A phenylalanine on one of its helices is the landmark of this site on the target, a DUF4913 domain-containing protein from Actinomycetes. The binder was a nanobody, numbered here sequentially along its chain. Structures and binding outcomes alike came from computation, and none was measured.

Target sequence: MTGTEPTDEEPEFFFADVFVFVSDYLAQMIRRRVNGASATWCPQWWEHPEAGARLSALWLAWEHLRKDPALGMSTWWLHHADPHLRVLMDADSGPFAACSPKDGHTAYPFDPLPVAPRPS

Starting nanobody: QVQLVESGGGLVQAGGSLRLSCAASGSTSRIALMGWYRQAPGKQRDFLAVIYSSGKTDYADSVKGRFTISRDNAKNTAYLQMNSLKVEDTAVYYCAAISLAGGFQQYWGQGTQVTVSS

The predicted pose of the binder on its target:
Amino acid sequence: MTGTEPTDEEPEFFFADVFVFVSDYLAQMIRRRVNGASATWCPQWWEHPEAGARLSALWLAWEHLRKDPALGMSTWWLHHADPHLRVLMDADSGPFAACSPKDGHTAYPFDPLPVAPRPS
Amino acid sequence: QVQLVESGGGLVQAGGSLRLSCAASGSTSRIALMGWYRQAPGKQRDFLAVIYSSGKTDYADSVKGRFTISRDNAKNTAYLQMNSLKVEDTAVYYCAAISLAGGFQQYWGQGTQVTVSS
Repeated sequence: MTGTEPTDEEPEFFFADVFVFVSDYLAQMIRRRVNGASATWCPQWWEHPEAGARLSALWLAWEHLRKDPALGMSTWWLHHADPHLRVLMDADSGPFAACSPKDGHTAYPFDPLPVAPRPS
Repeated sequence: QVQLVESGGGLVQAGGSLRLSCAASGSTSRIALMGWYRQAPGKQRDFLAVIYSSGKTDYADSVKGRFTISRDNAKNTAYLQMNSLKVEDTAVYYCAAISLAGGFQQYWGQGTQVTVSS
């Protein structure tokens, strides 16, 4: 049986987790108007479940795509970073709509999506 | 799934100290962040402190120098050492954890009451 699963090393990450990725890389690199009018941001982004999920996915995509020196970062920006950031930072419809860089996090601004009752 | 149980709350005189504990159980291997929050009656929940799996910490300005967060990764337990307590620190204190299992999942404890008397 030659199919012993590789159990050796975990994939090597450049950033230890999504929190380091956001604080040390993404937040340092993104320099845009985020005044709460057309775009906004939340300093306590992890308080927003959708933001946590999107930024975690964005971080893992970065860790994979950085290994392709020709197209990796271009793909990461065009296919992953731009779409996620456009949703997250939309001051009208995004998950940070009730927050801002200046005023910080506003707790629980929106309800979960409704779901019809399950048959019992 | 992760369950969080806080302990160590109670009544303390102003100027005193308390140490809160938050024990995580269940699927705890991917917990990347543990944090402490508090909520006084009629107020929004306030961020106090977080500790990452790396050991790095961050604090709200209002508690810097008085509160210290720490973490025992082997026990999946976070601690909040609260010194120089003031009446304004009276609140229900909540533990939170972020697990990267399944992408990104947030969990909350049920809270422990801290009451600071003058």

At the start, the nanobody's A32, L33, Y52, I98 and F104 surrounded that phenylalanine, the target's F19. Framework Y37 hydrogen-bonded to target W46 and E47, and framework F47 lay against target Q44. Each round made one or more swaps in the incumbent, the best nanobody up to that point.

## Round 1: L33K

L33, in CDR1, rested against the target's F19. The lysine variant scored below the starting design and could not be placed on the target with confidence. A charged group was probably a poor substitute for leucine beside an aromatic ring.

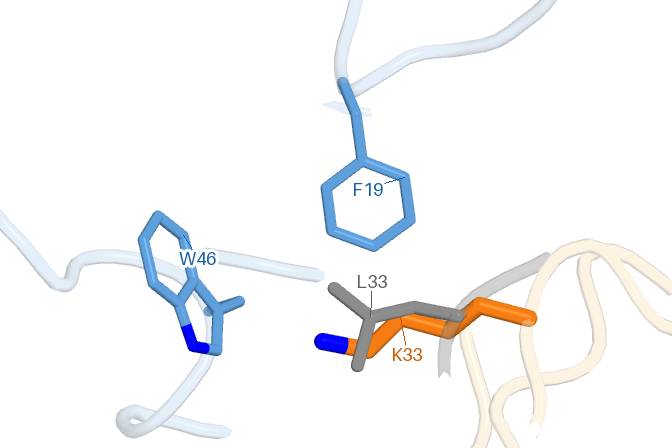
L33K near target F19 and W46, with the old side chain in gray, the new one in orange and target residues in blue. Each close-up shows one of several predicted models, with close polar atoms joined by dashes; only those that persist from model to model count as bonds in the text.

## Round 2: S53R

S53, in CDR2, only grazed the target's D17. Swapping it for arginine left predicted binding about level, and the starting design stayed. Despite the nearby acid, the arginine found no steady partner, and binder F104 lost contact with target V18.

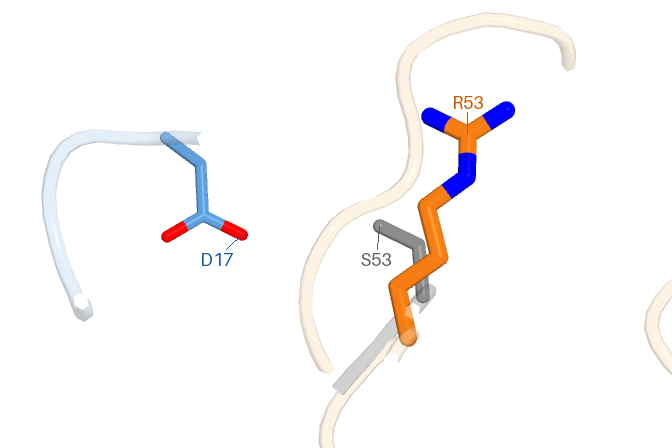
S53R beside target D17.

## Round 3: A32H

The small CDR1 residue A32 sat against target F19. Histidine here made a far poorer predicted binder, with no reliable pose. There may have been too little room for a ring where a methyl group had fitted.

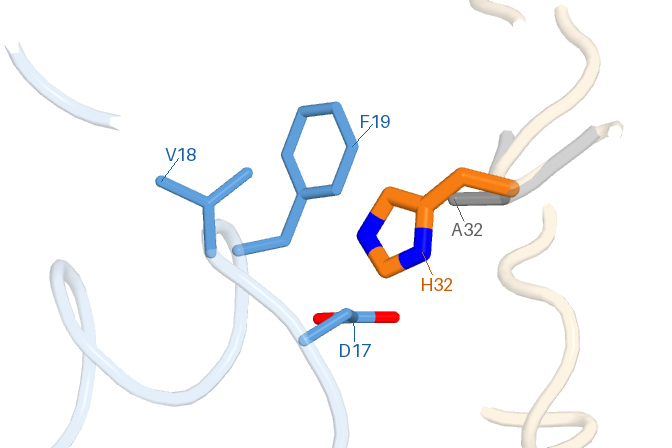
A32H overlaid on the incumbent's pose, with target D17, V18 and F19.

## Round 4: Q106K

Q106, in CDR3, brushed the target's W46 and E47. The lysine version scored above the starting design and became the incumbent. K106 formed a salt bridge with E47, and turning a marginal contact into a charge pair was the likely source of the gain.

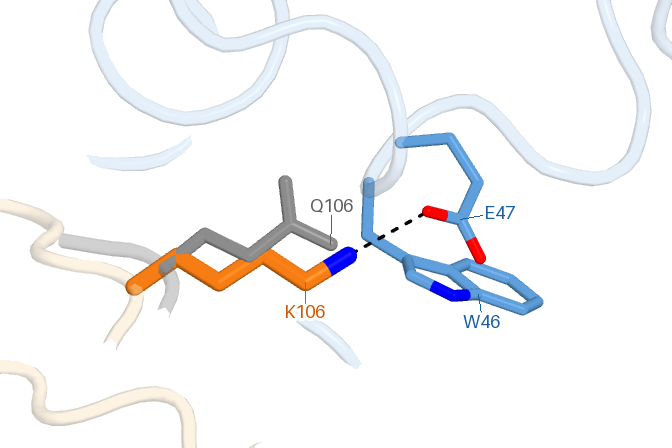
Q106K with target W46 and E47.

## Round 5: L100R and F104V

Both swaps were in CDR3, where L100 leaned on target D17 and F104 touched target V18, F19, W45, W46, G52, A53 and S56. The pair scored far below the incumbent, and no dependable pose emerged. Valine may have been too short to fill the phenylalanine's place, though the arginine could also have contributed.

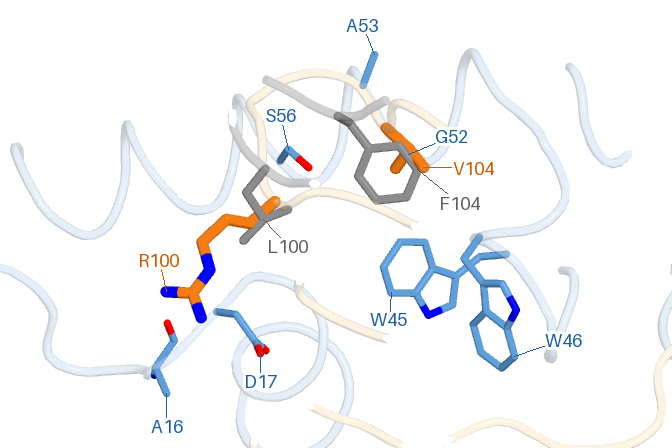
F104V and L100R overlaid on the incumbent's pose, with target residues including D17, W45, W46 and G52.

## Round 6: Y52D and F104Y

Y52, in CDR2, lay against target F19, while F104 occupied the patch between target F19 and W46. This variant scored about even with the incumbent, which was kept.

Binder D52 only skimmed target F19 and V20. Y104 still met target F19, G52 and A53, and added a hydrogen bond to the W46 backbone. Binder V50 gained contact with W46 as I98 lost it, and binder S53 hydrogen-bonded to target D17. The gains and losses may have cancelled.

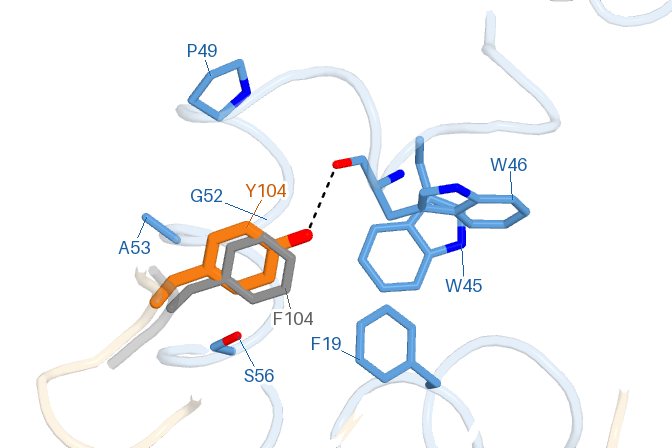
F104Y among target residues including F19, W46, G52 and A53.

## Round 7: V50P, S53R and G103K

All three original residues made only glancing contacts: V50 with target W46, S53 with target D17 and G103 with target S56. Together the swaps gave a much poorer predicted binder.

None of the new side chains held a steady contact. Binder F47 reached W46, but F104 lost target S56. Since S53R alone had been neutral, suspicion fell on the proline and the lost glycine, either of which could have altered the backbone.

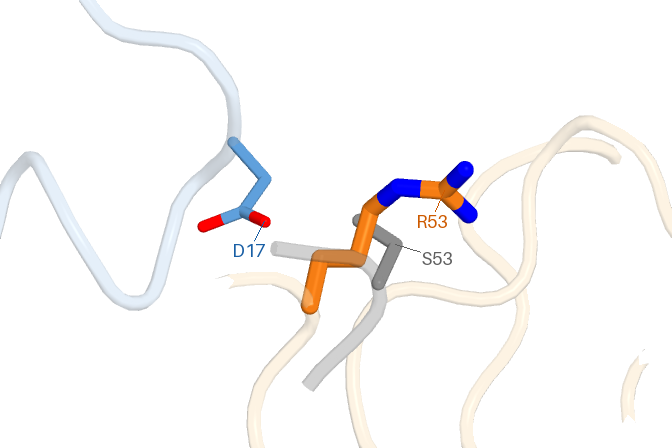
S53R and target D17.

## Round 8: L33F and F104E

L33 and F104 both pressed on target F19, with F104 also reaching target W45 and W46. The double swap scored far below the incumbent and had no convincing placement. Burying a carboxylate among those rings was probably costly, and the larger residue at binder position 33 may have added crowding.

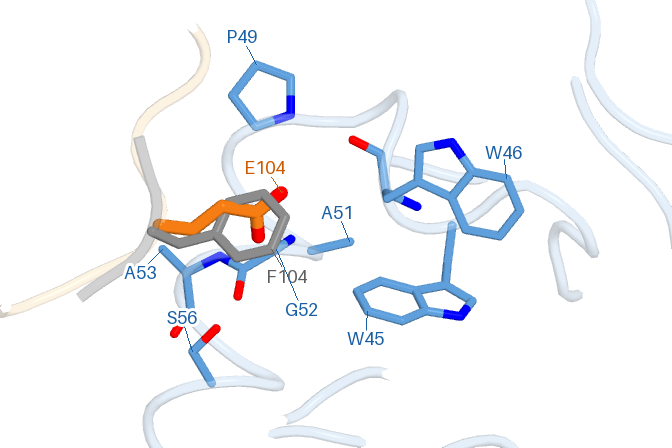
F104E overlaid on the incumbent's pose, with target residues including W45, W46, G52 and A53.

## Round 9: A32L, K56T and K106M

In the incumbent, A32 touched target D17 and F19, CDR2's K56 had no steady partner, and K106 paired with target E47. The result was a far poorer predicted binder whose pose was uncertain. Methionine could not keep the salt bridge and leucine may have crowded F19, but their effects could not be separated.

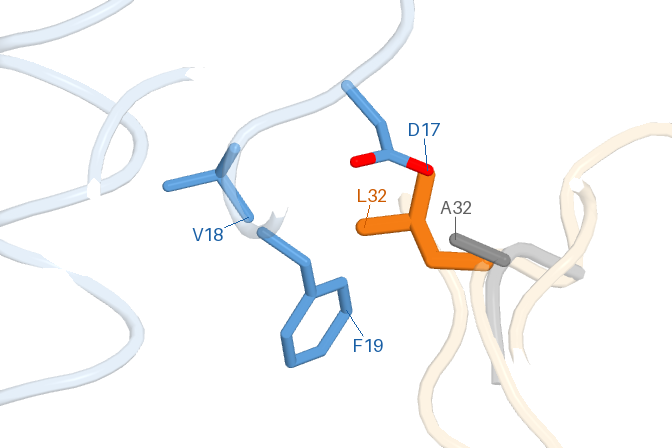
A32L overlaid on the incumbent's pose, with target D17, V18 and F19.

## Round 10: L100N

L100 rested on the target's D17. With asparagine there, the design scored below the incumbent. N100 made only faint contacts with target A16, D17, V18 and W59, and binder F104 lost its contact with F19. The leucine may have helped seat CDR3 as a whole.

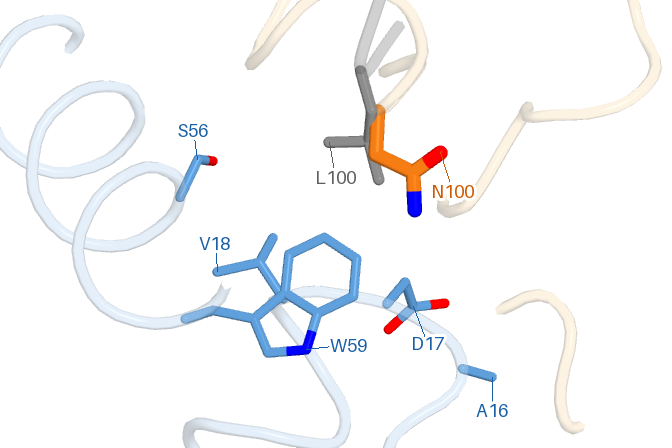
L100N with target A16, D17, V18, S56 and W59.

## Round 11: A32I and G103N

A32 touched target D17 and F19, and G103 lightly met target S56. This combination was a poorer predicted binder than the incumbent.

I32 kept both contacts and N103 lay against target A53. Binder R45 also reached target Y108, and binder S53 hydrogen-bonded to D17. However, binder I98 came off F19 and L100 came off D17, suggesting that the added bulk displaced CDR3.

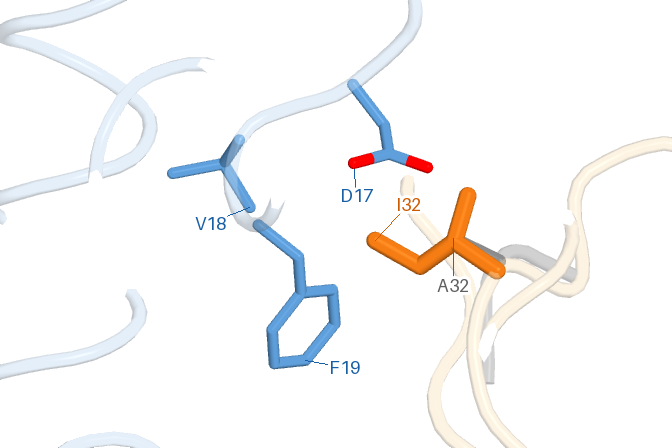
A32I with target D17, V18 and F19.

## Round 12: D58F and G102R

Neither D58 in CDR2 nor G102 in CDR3 had a steady contact with the target. The variant scored above the incumbent and replaced it, carrying both swaps forward.

F58 settled against target Q44 and W46, while R102 found no lasting partner. Binder V50 closed onto W46 and binder K56 formed a salt bridge with target D24, although F104 lost target S56. The new aromatic packing was a plausible explanation, but neither swap was tested alone.

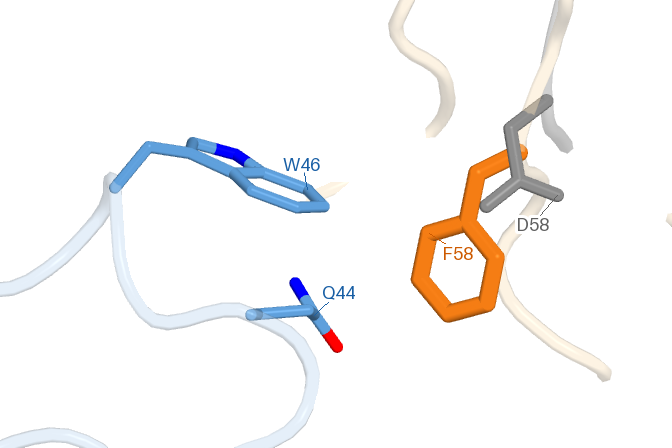
D58F with target Q44 and W46.

## Round 13: F104N

F104 now touched target V18, F19, W45, W46 and G52. Asparagine dropped the design far below the incumbent and left no trustworthy pose. As a lone swap, it tied the loss to this position, where a short polar side chain probably could not cover the largely nonpolar patch.

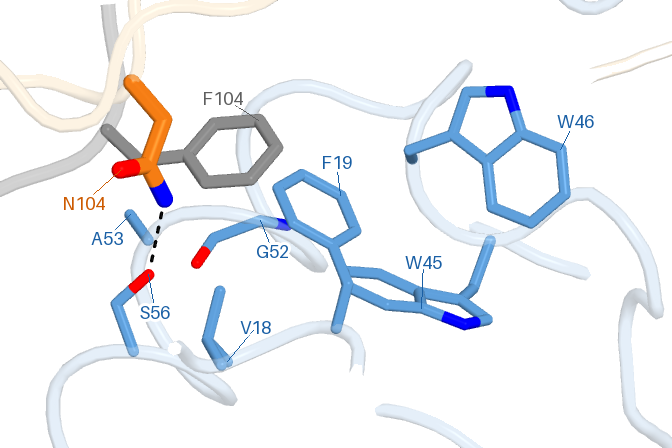
F104N among target V18, F19, W45, W46, G52, A53 and S56.

## Round 14: L33N, Y52E and F104Q

L33, Y52 and F104 all touched target F19, and L33 and F104 also met target W46. The polar trio made a poorer predicted binder.

N33 and E52 stayed against F19, with E52 hydrogen-bonding to target S23. Q104 touched target G52 and bonded to the W46 backbone, while binder F58 lost W46. The new hydrogen bonds apparently did not repay the lost hydrophobic packing.

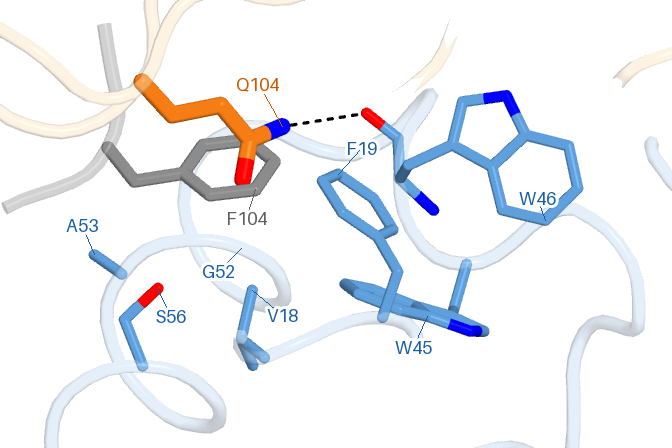
F104Q among target residues including F19, W45, W46 and G52.

## Round 15: V50Y

V50, in CDR2, sat against target W46. Tyrosine in its place scored far below the incumbent.

Y50 kept that contact and hydrogen-bonded to target W46 and E47, but three neighbours lost partners: binder F47 left target Q44, K56 left target D24, and F58 left W46. The large ring probably wedged this side of the interface apart.

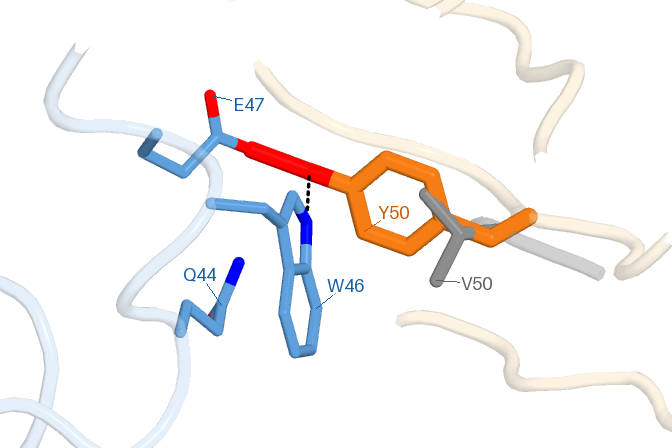
V50Y with target Q44, W46 and E47.

## Round 16: Y52I, F58Y and F104L

Y52 touched target F19, F58 lay on target Q44 and W46, and F104 spanned target V18, F19, W45, W46 and G52. The triple swap was a better predicted binder and became the incumbent.

I52 met both F19 and target V20, and Y58 traded its packing for a hydrogen bond to target S23. L104 kept V18, F19 and G52, while binder L100 lost V18. Aliphatic side chains may have fitted around F19 more snugly, though no single swap could be credited.

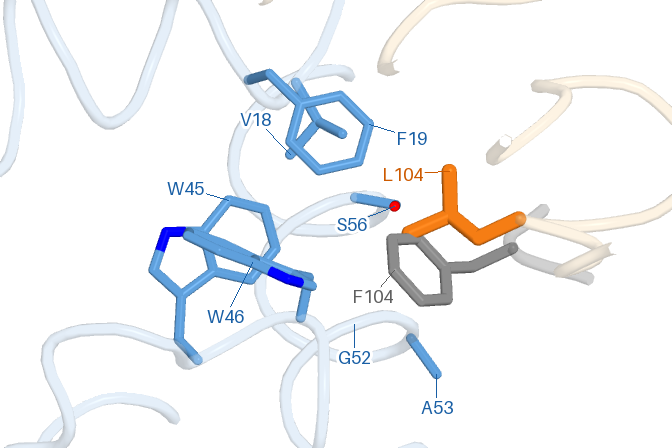
F104L among target residues including V18, F19, W46 and G52.

## Round 17: A32L, L33N and I52L

All three positions bordered target F19, with A32 also touching target D17, L33 target W46 and I52 target V20. The variant scored far below the incumbent, and its placement was unresolved. Extra bulk at binder position 32 and polarity at 33 had both featured in earlier losses and may have hurt again, while the part played by I52L remained unknown.

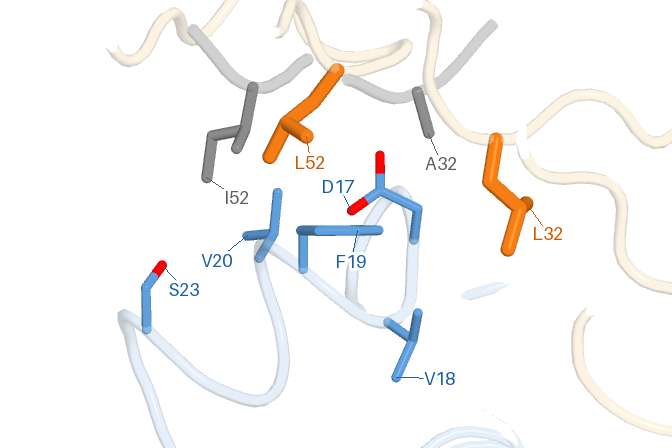
I52L and A32L overlaid on the incumbent's pose, with target D17, V18, F19, V20 and S23.

## The final design

The round 16 design was the best overall, a far better predicted binder than the start, with a confidently modelled interface. It carried Y52I, D58Y (by way of phenylalanine), G102R, F104L and Q106K.

Final nanobody: QVQLVESGGGLVQAGGSLRLSCAASGSTSRIALMGWYRQAPGKQRDFLAVIISSGKTYYADSVKGRFTISRDNAKNTAYLQMNSLKVEDTAVYYCAAISLARGLQKYWGQGTQVTVSS

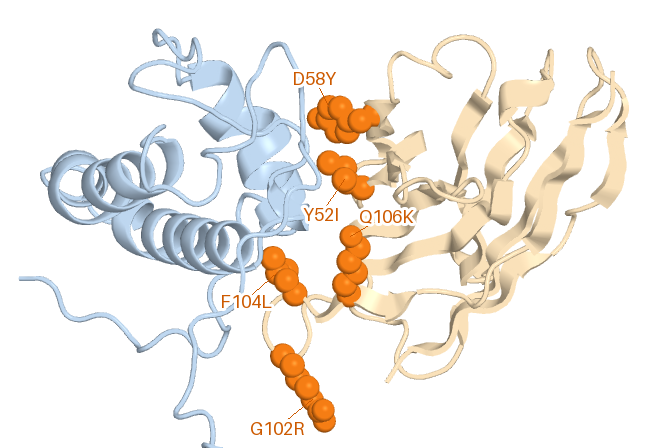
The final complex, with the target in pale blue, the nanobody in pale orange and side chains that differ from the start as orange spheres.

## What the predictions favor

The predictions favored a close hydrophobic collar around target F19, built from binder A32, L33, I52, I98 and L104. Position 32 did best as alanine, since every variant with something larger scored lower, and 33 did best as leucine. Position 104 suited a sizeable hydrophobic residue: phenylalanine, leucine and tyrosine all appeared in competitive designs, whereas designs with valine, asparagine, glutamine or glutamate fell behind. At 100, leucine was preferred to asparagine.

Around target W46, the models favored a compact valine at binder position 50, with Y37 hydrogen-bonding to W46 and E47. Lysine at 106, paired with target E47, was the one gain traced to a single swap. An aromatic residue at 58 featured in both later gains. In the final model, binder Y58 and K56 bonded to target S23, and binder S53 to target D17.

The predictions argued against added bulk at binder positions 32 and 50, lysine at 33, and trading the packing around F19 for polar contacts. New hydrogen bonds did not rescue designs whose neighbouring contacts came loose.